# Substitutions in a minibinder against a Paenibacillus phosphopantetheine-binding protein

The surface covered by the binder centred on one helix of the target, a phosphopantetheine-binding protein from Paenibacillus, and extended into nearby loops. Exposed isoleucine, valine and leucine side chains lay there among acidic residues. All structures and outcomes described here came from computation, and none was measured experimentally.

Target sequence: MFSQKQLISLVEERCGLQNLSLDSEFAKIGLDSTAIIDLMIELEVILNIDVLDNRLQLDEMIRLGDVYEYVRGLSGMQSGSAK

Starting binder, 94 residues: SPSFDSYEDFKNYVLSEVRKRAKEIAKRPGDPEKDIKNAIRQLLRELKHLAENSDDPTTKKQLSVLDSPQGLANLVREMDEEAIRVVEEERAAQ

Predicted structure:
Amino acid sequence: MFSQKQLISLVEERCGLQNLSLDSEFAKIGLDSTAIIDLMIELEVILNIDVLDNRLQLDEMIRLGDVYEYVRGLSGMQSGSAK
Amino acid sequence: SPSFDSYEDFKNYVLSEVRKRAKEIAKRPGDPEKDIKNAIRQLLRELKHLAENSDDPTTKKQLSVLDSPQGLANLVREMDEEAIRVVEEERAAQ
């Protein structure tokens, strides 16, 4: 449902950058902890999921793929995929 | 400009600001989730702006939580929980 391309596009728009991938590191593209959690809250609104779950380990969100996997894990737990 | 002598003072300030916004949100019909999240994002931007512009070393120390991934996640979770609690409480009283 939520795709890698959608995440990459969202981050590209926020940063004014191109050619990002799931391997792109937040620190190298200039996103600090505040920016990362703001992105995750925006994803919560878009995807109608609870990203502020107790399992959130923001210190482990190093690259775009880490956010993708966290969000995908939540989506799988919260539904039978009908959302 | 607000100042914070301790982390407790800082957190009390943040939660007070959250409550003000949650009370306004509670007056609106419908699902408050989007409004709560947008209010939290707005408040985080304001706090970051304050951190960048404060001349008070003690206040800057408390605001350094914005640079701590674990501390920031905990703060945001508390903000969200408080906002939800206040909206529910306000609507139940109406």
């Amino acid at each position: 449902m939520f795709s890698q391309k959608q995440l990459i596009s969202l981050v590209e728009e926020r940063c004014g950058l191109q050619n990002l991938s799931l391997d792109s590191e937040f620190a190298k593209i200039g996103l600090d902890s505040t920016a990362i959690i703001d992105l995750m809250i925006e994803l919560e609104v878009i995807l109608n999921i609870d990203v502020l779950d107790n399992r959130l380990q923001l210190d482990e969100m190093i690259r775009l793929g880490d956010v993708y996997e966290y969000v995908r894990g939540l989506s799988g737990m919260q539904s039978g995929s009908a959302k | 400009s607000p100042s914070f002598d301790s982390y407790e003072d800082f957190k009390n300030y943040v939660l007070s600001e959250v409550r003000k916004r949650a009370k306004e949100i509670a007056k609106r019909p419908g699902d408050p989730e989007k409004d709560i999240k947008n209010a939290i994002r707005q408040l985080l931007r304001e706090l970051k702006h304050l951190a960048e512009n404060s001349d008070d070393p003690t206040t800057k120390k408390q605001l350094s939580v914005l640079d701590s991934p674990q501390g920031l996640a905990n703060l945001v979770r508390e903000m969200d929980e408080e906002a939800i609690r206040v909206v529910e409480e306000e609507r139940a009283a109406q």

The binder faced the target mainly with helices 2 and 4. Each trial was made from, and compared with, the best design up to that point, called the working design.

## Trial 1: P69L and D80Y

With P69L and D80Y, both in helix 4, predicted affinity rose. Binder Pro69 had rested on target Leu58 and Asp59. Leu69 packed against Ser33, Ile36, Ile37 and Leu58 and made a backbone hydrogen bond to Ser33, as did binder Asp67. Tyr80 gave up the aspartate's contact with target Leu52. Fuller hydrophobic coverage and an available backbone NH, which proline lacks, may have helped, although the substitutions were not separated. Both were kept.

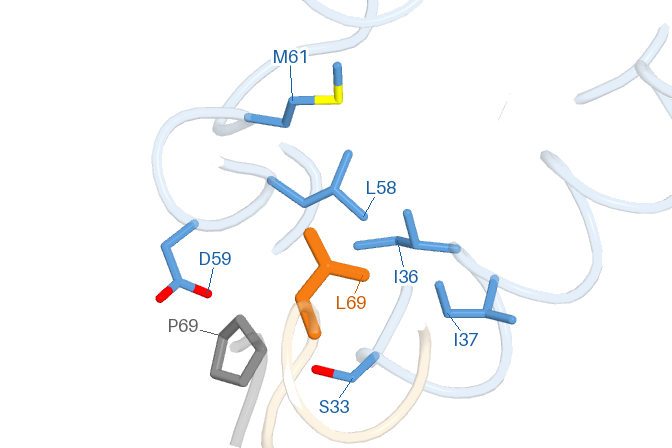
P69L with target Ser33, Ile36, Ile37, Leu58, Asp59 and Met61, showing the old side chain in gray, the new one in orange and target residues in blue. The close-ups each come from a single predicted structure, whose polar contacts are dashed; the text follows the consensus of the predictions, so the two can differ.

## Trial 2: I40W and L66Q

The variant carrying I40W and L66Q scored below the working design. Before and after, binder position 40 only grazed target Ile41, and position 66 grazed Ser33 and Thr34. Binder Val76 lost its packing on Ile41, while Lys37 gained a hydrogen bond to the target Ile49 backbone. These small shifts offered no clear explanation, and the pair was dropped.

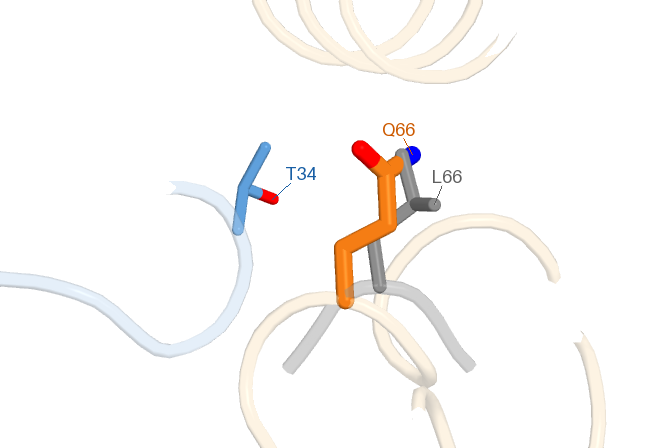
L66Q beside target Thr34.

## Trial 3: I40T and R77Q

I40T and R77Q together were predicted to improve binding. Thr40 remained marginal, and Gln77 preserved the arginine's hydrogen bond to the target Leu52 backbone. The changes lay elsewhere: binder Lys37 gained a salt bridge to target Asp50, and Tyr80 a hydrogen bond to Glu44. These possibly outweighed a new approach of binder Glu33 to the like-charged Asp50. Both substitutions were retained.

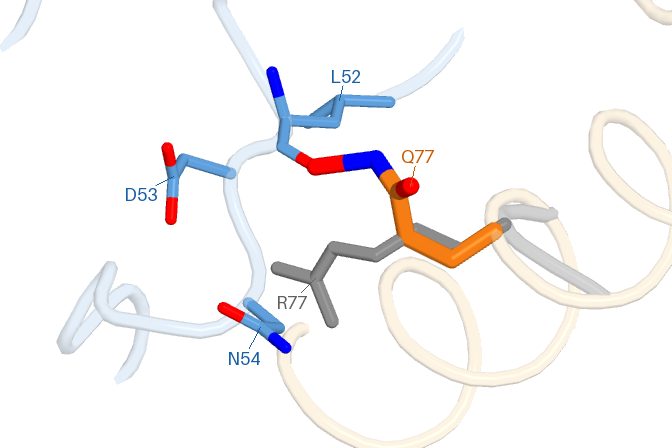
R77Q with target Leu52, Asp53 and Asn54.

## Trial 4: K34S, R45K and L72F

Predicted affinity fell sharply with K34S, R45K and L72F, which were discarded. No reliable binding arrangement emerged. In the working design, binder Lys34 had packed on target Val45, Arg45 had paired with Asp38, and Leu72 had covered Ser33, Thr34 and Ile37. Phenylalanine may have been too bulky against that helix, but the other substitutions could also have contributed.

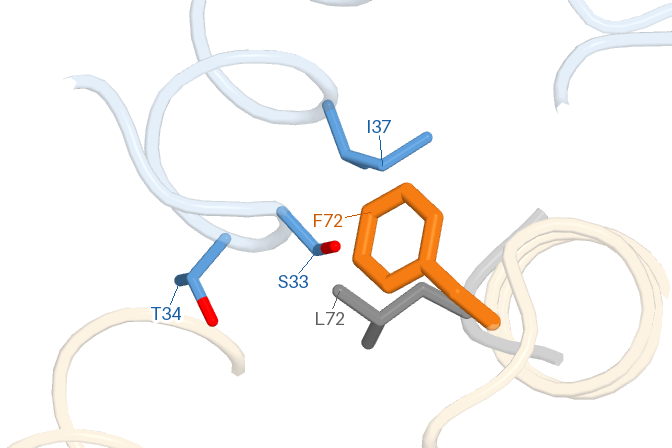
L72F with target Ser33, Thr34 and Ile37, the variant overlaid on the earlier design's pose.

## Trial 5: E33K, K37R and T59S

E33K, K37R and T59S came out ahead in the prediction. At binder position 33, in helix 2, a like-charge approach to target Asp50 became a salt bridge. Arg37 kept the lysine's packing on Ile41, Glu44 and Val45, its salt bridges to Glu44 and Asp50, and its hydrogen bond to the Ile49 backbone, and added one to the Glu44 backbone. Position 59 had no persistent contact in either form. A better match to this acidic patch was the likely benefit, and all three were carried forward.

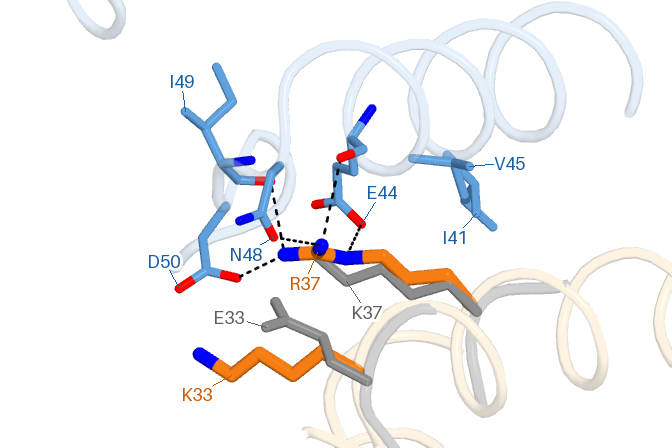
K37R and E33K with target Ile41, Glu44, Val45, Asn48, Ile49 and Asp50.

## Trial 6: K11L, R37K, Y80K and R85E

Combining K11L, R37K, Y80K and R85E was predicted to impair binding. Binder Lys37 lacked the arginine's hydrogen bond to the target Glu44 backbone, and Lys80 replaced the tyrosine's packing and hydrogen bond at Glu44 with a salt bridge. Positions 11 and 85 stayed away from the interface. The new charge pair apparently did not make up for the losses, and the working design stood.

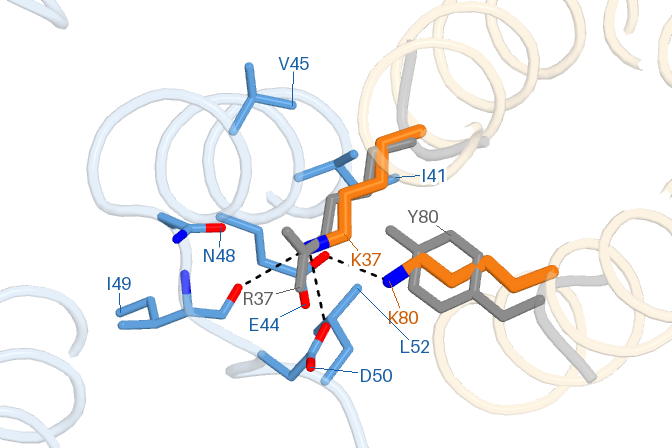
R37K and Y80K with target Ile41, Glu44, Val45, Asn48, Ile49, Asp50 and Leu52.

## Trial 7: K34L, R37Q, L69F and A73L

K34L, R37Q, L69F and A73L came out behind in the prediction and were not kept. Binder Leu34 still touched target Val45, but the neutral Gln37 hydrogen-bonded to Glu44 without either salt bridge. Phe69 reached target Met40 and Met61 while leaving Ser33 and Leu58, and Leu73 gained packing on Leu52 and Leu56. The added hydrophobic contacts seemed insufficient to offset what was lost.

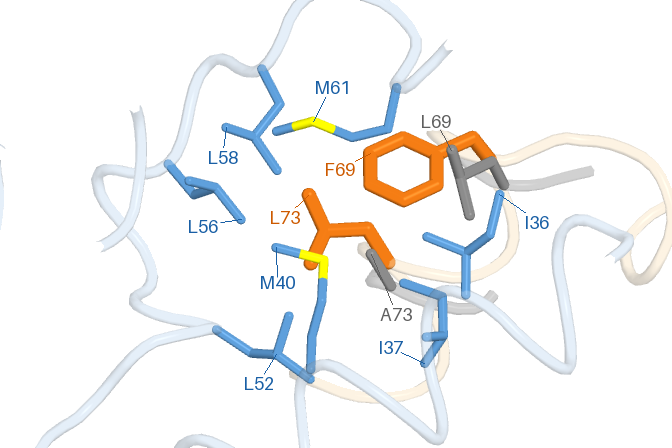
L69F and A73L with target Ile36, Ile37, Met40, Leu52, Leu56, Leu58 and Met61.

## Trial 8: R37F and L66S

R37F with L66S scored far below the working design and was set aside. The complex could not be modelled with confidence. Binder Leu66 had been peripheral, so the likelier cause was the loss of Arg37, whose bonds to target Glu44 and Asp50 a phenyl ring could not reproduce.

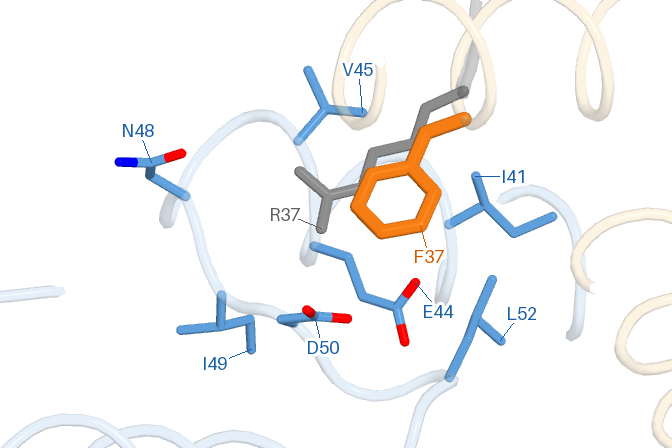
R37F with target Ile41, Glu44, Val45, Asn48, Ile49, Asp50 and Leu52.

## Trial 9: L44V and K48L

After L44V and K48L, both in helix 2, predicted affinity fell. The shorter Val44 lost the leucine's light contact with target Ile37 and Ile41. Leu48 still packed on target Thr34 but could not form the lysine's salt bridge to Asp32. Either loss could have mattered, and neither substitution was adopted.

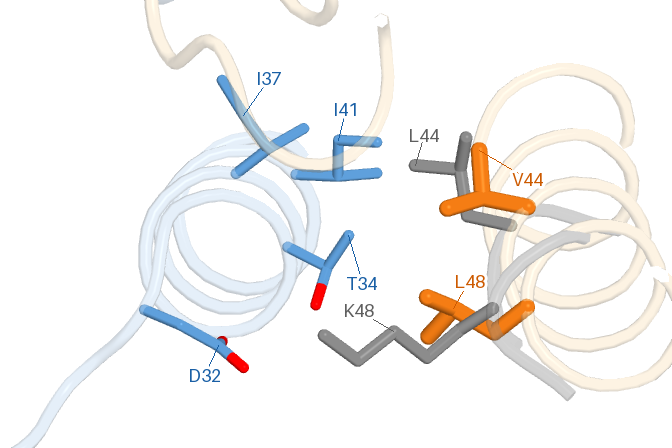
K48L and L44V with target Asp32, Thr34, Ile37 and Ile41.

## Trial 10: N38Y and L44F

N38Y and L44F were predicted to impair binding greatly and were dropped. Binder Tyr38, like the asparagine, only brushed target Val45. Phe44 gained packing on Thr34, Ile37 and Asp38, but binder Arg37 lost contact with Ile41. The larger ring may have shifted helix 2 on the target.

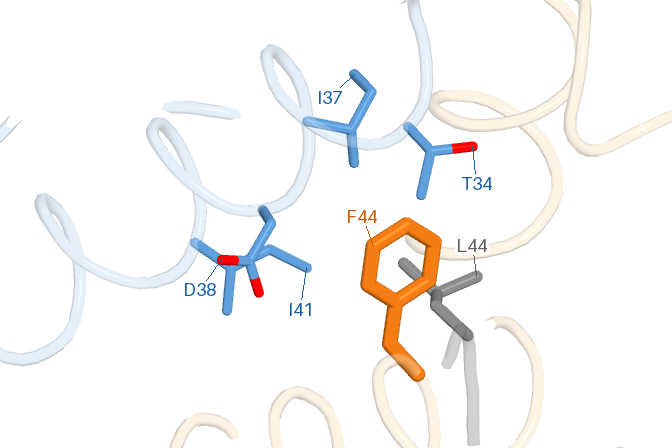
L44F with target Thr34, Ile37, Asp38 and Ile41.

## Trial 11: R37M and A73G

With R37M and A73G, the variant came out far behind in the prediction. Binder Met37 preserved the packing on target Ile41, Glu44 and Val45 but made none of the salt bridges or hydrogen bonds. This suggested that packing alone was inadequate there, although Gly73 also lost a faint contact with target Leu52 and may have destabilised helix 4. The working design was unchanged.

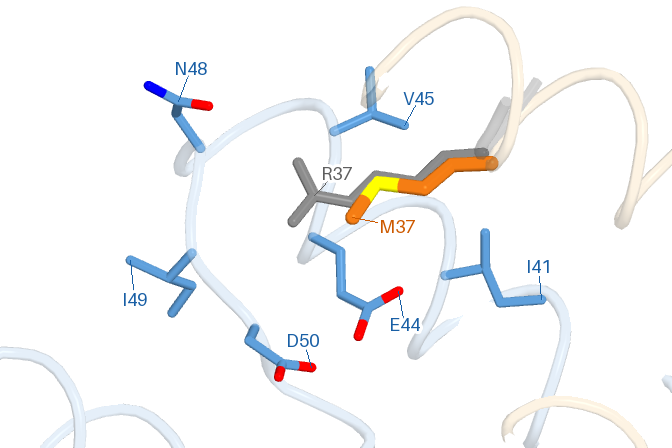
R37M with target Ile41, Glu44, Val45, Asn48, Ile49 and Asp50.

## Trial 12: N38W and L44Q

The pair N38W and L44Q scored below the working design and was not retained. Binder Trp38 stayed at the edge of target Val45. Gln44 packed on Thr34 and Ile37 and hydrogen-bonded to the Thr34 backbone, and binder Lys48 also bonded to Thr34. As in trial 10, binder Arg37 lost its packing on Ile41, so gains at one end of the helix may have come at a cost further along.

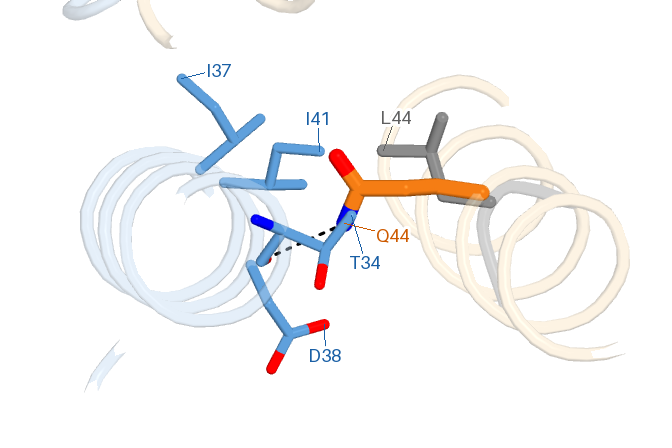
L44Q with target Thr34, Ile37, Asp38 and Ile41.

## Trial 13: R41N and V76A

R41N and V76A brought a steep fall in predicted affinity and were discarded. The binder had no dependable modelled position. Its Arg41, though near the like-charged target Arg14, had formed salt bridges to Asp38 and Glu42 and packed on Ile41, while Val76 had covered Ile41 and Leu52. Shortening both probably removed central support.

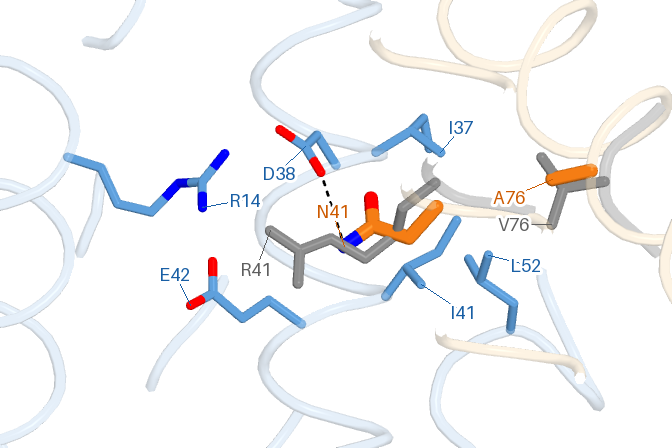
R41N and V76A with target Arg14, Ile37, Asp38, Ile41, Glu42 and Leu52.

## Trial 14: L72F and Y80W

The L72F and Y80W variant scored far below the working design, again without a trustworthy model, and was dropped. Binder Leu72 had packed on target Thr34 and Ile37, and Tyr80 had hydrogen-bonded to Glu44. Together with trial 4, this suggested limited room at position 72, though L72F was never tested alone.

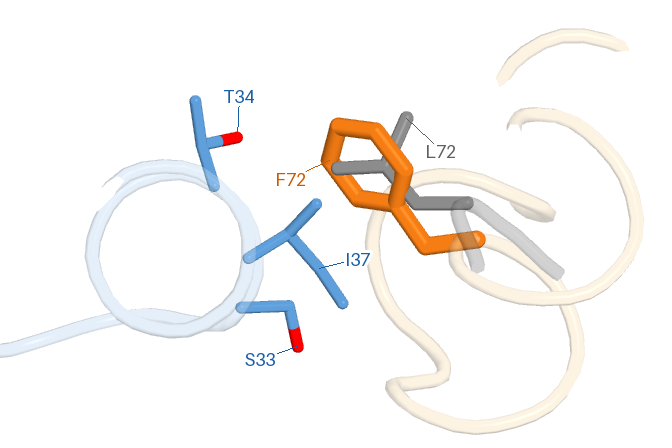
L72F with target Ser33, Thr34 and Ile37.

## Trial 15: R45K, S68N, L72V and Q77K

R45K, S68N, L72V and Q77K were predicted to improve binding, and all were kept. The smaller Val72 held target Thr34 and Ile37 and added Ser33. Lys77 packed on target Leu52 and Asp53, losing a hydrogen bond that the glutamine had made to the Asp53 backbone. Binder Lys45 and Asn68 made little or no contact. A closer fit at 72 or positive charge near Asp53 might have helped, but the contacts did not settle this.

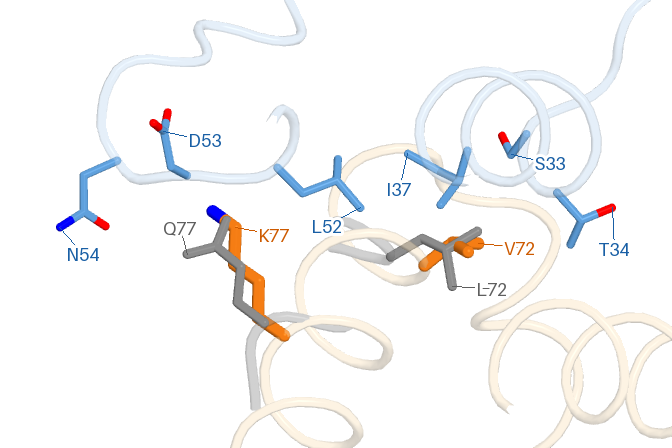
L72V and Q77K with target Ser33, Thr34, Ile37, Leu52, Asp53 and Asn54.

## Trial 16: R37V, K48L, N68L and Y80S

R37V, K48L, N68L and Y80S came out far behind in the prediction and were not adopted. No convincing complex was obtained. Binder Asn68 had been marginal, but the other substitutions removed the Arg37 network, the Lys48 salt bridge to target Asp32, and the Tyr80 contact with Glu44. Their combined loss was a plausible cause.

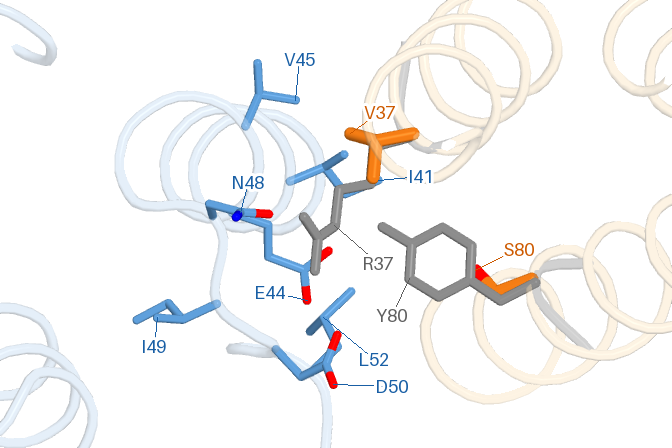
R37V and Y80S with target Ile41, Glu44, Val45, Asn48, Ile49, Asp50 and Leu52, the variant overlaid on the earlier design's pose.

## The final design

The best design came from trial 15. It scored far above the start, had a confidently predicted interface, and carried E33K, K37R, I40T, R45K, T59S, S68N, P69L, L72V, R77K and D80Y.

Final sequence: SPSFDSYEDFKNYVLSEVRKRAKEIAKRPGDPKKDIRNATRQLLKELKHLAENSDDPTSKKQLSVLDNLQGVANLVKEMYEEAIRVVEEERAAQ

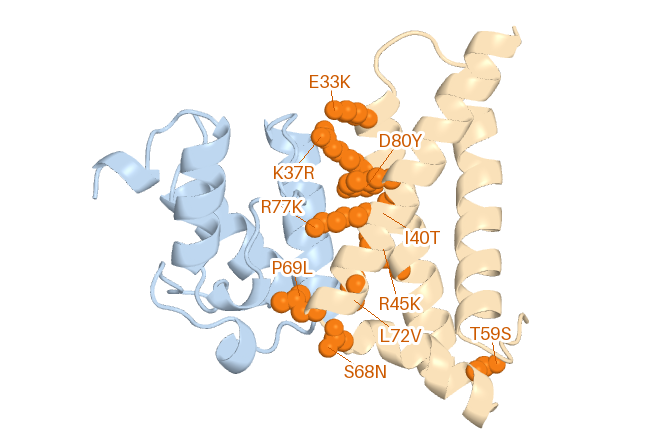
The final complex, with the target in pale blue, the binder in pale orange and side chains differing from the start as orange spheres.

## What this target wants from a binder

Because substitutions came in groups, preferences at single positions were inferred. Along helix 2, the predictions favored long, positive side chains facing the target's acids: Lys33 at Asp50, Arg37 at Glu44 and Asp50, Arg41 at Asp38 and Glu42, and Lys48 at Asp32. Arginine suited position 37 best, combining charge, hydrogen bonds to the target backbone and packing on Ile41 and Val45.

Along helix 4, they favored modestly sized aliphatic residues: Leu69 against target Ile36, Ile37 and Leu58, Val72 against Ser33, Thr34 and Ile37, and Val76 against Ile41 and Leu52. Binder Tyr80 added packing and a hydrogen bond at target Glu44.

The predictions disfavored variants with neutral residues at binder positions 37, 41 or 48, phenylalanine at 69 or 72, or any tested replacement of Leu44, even when new contacts appeared.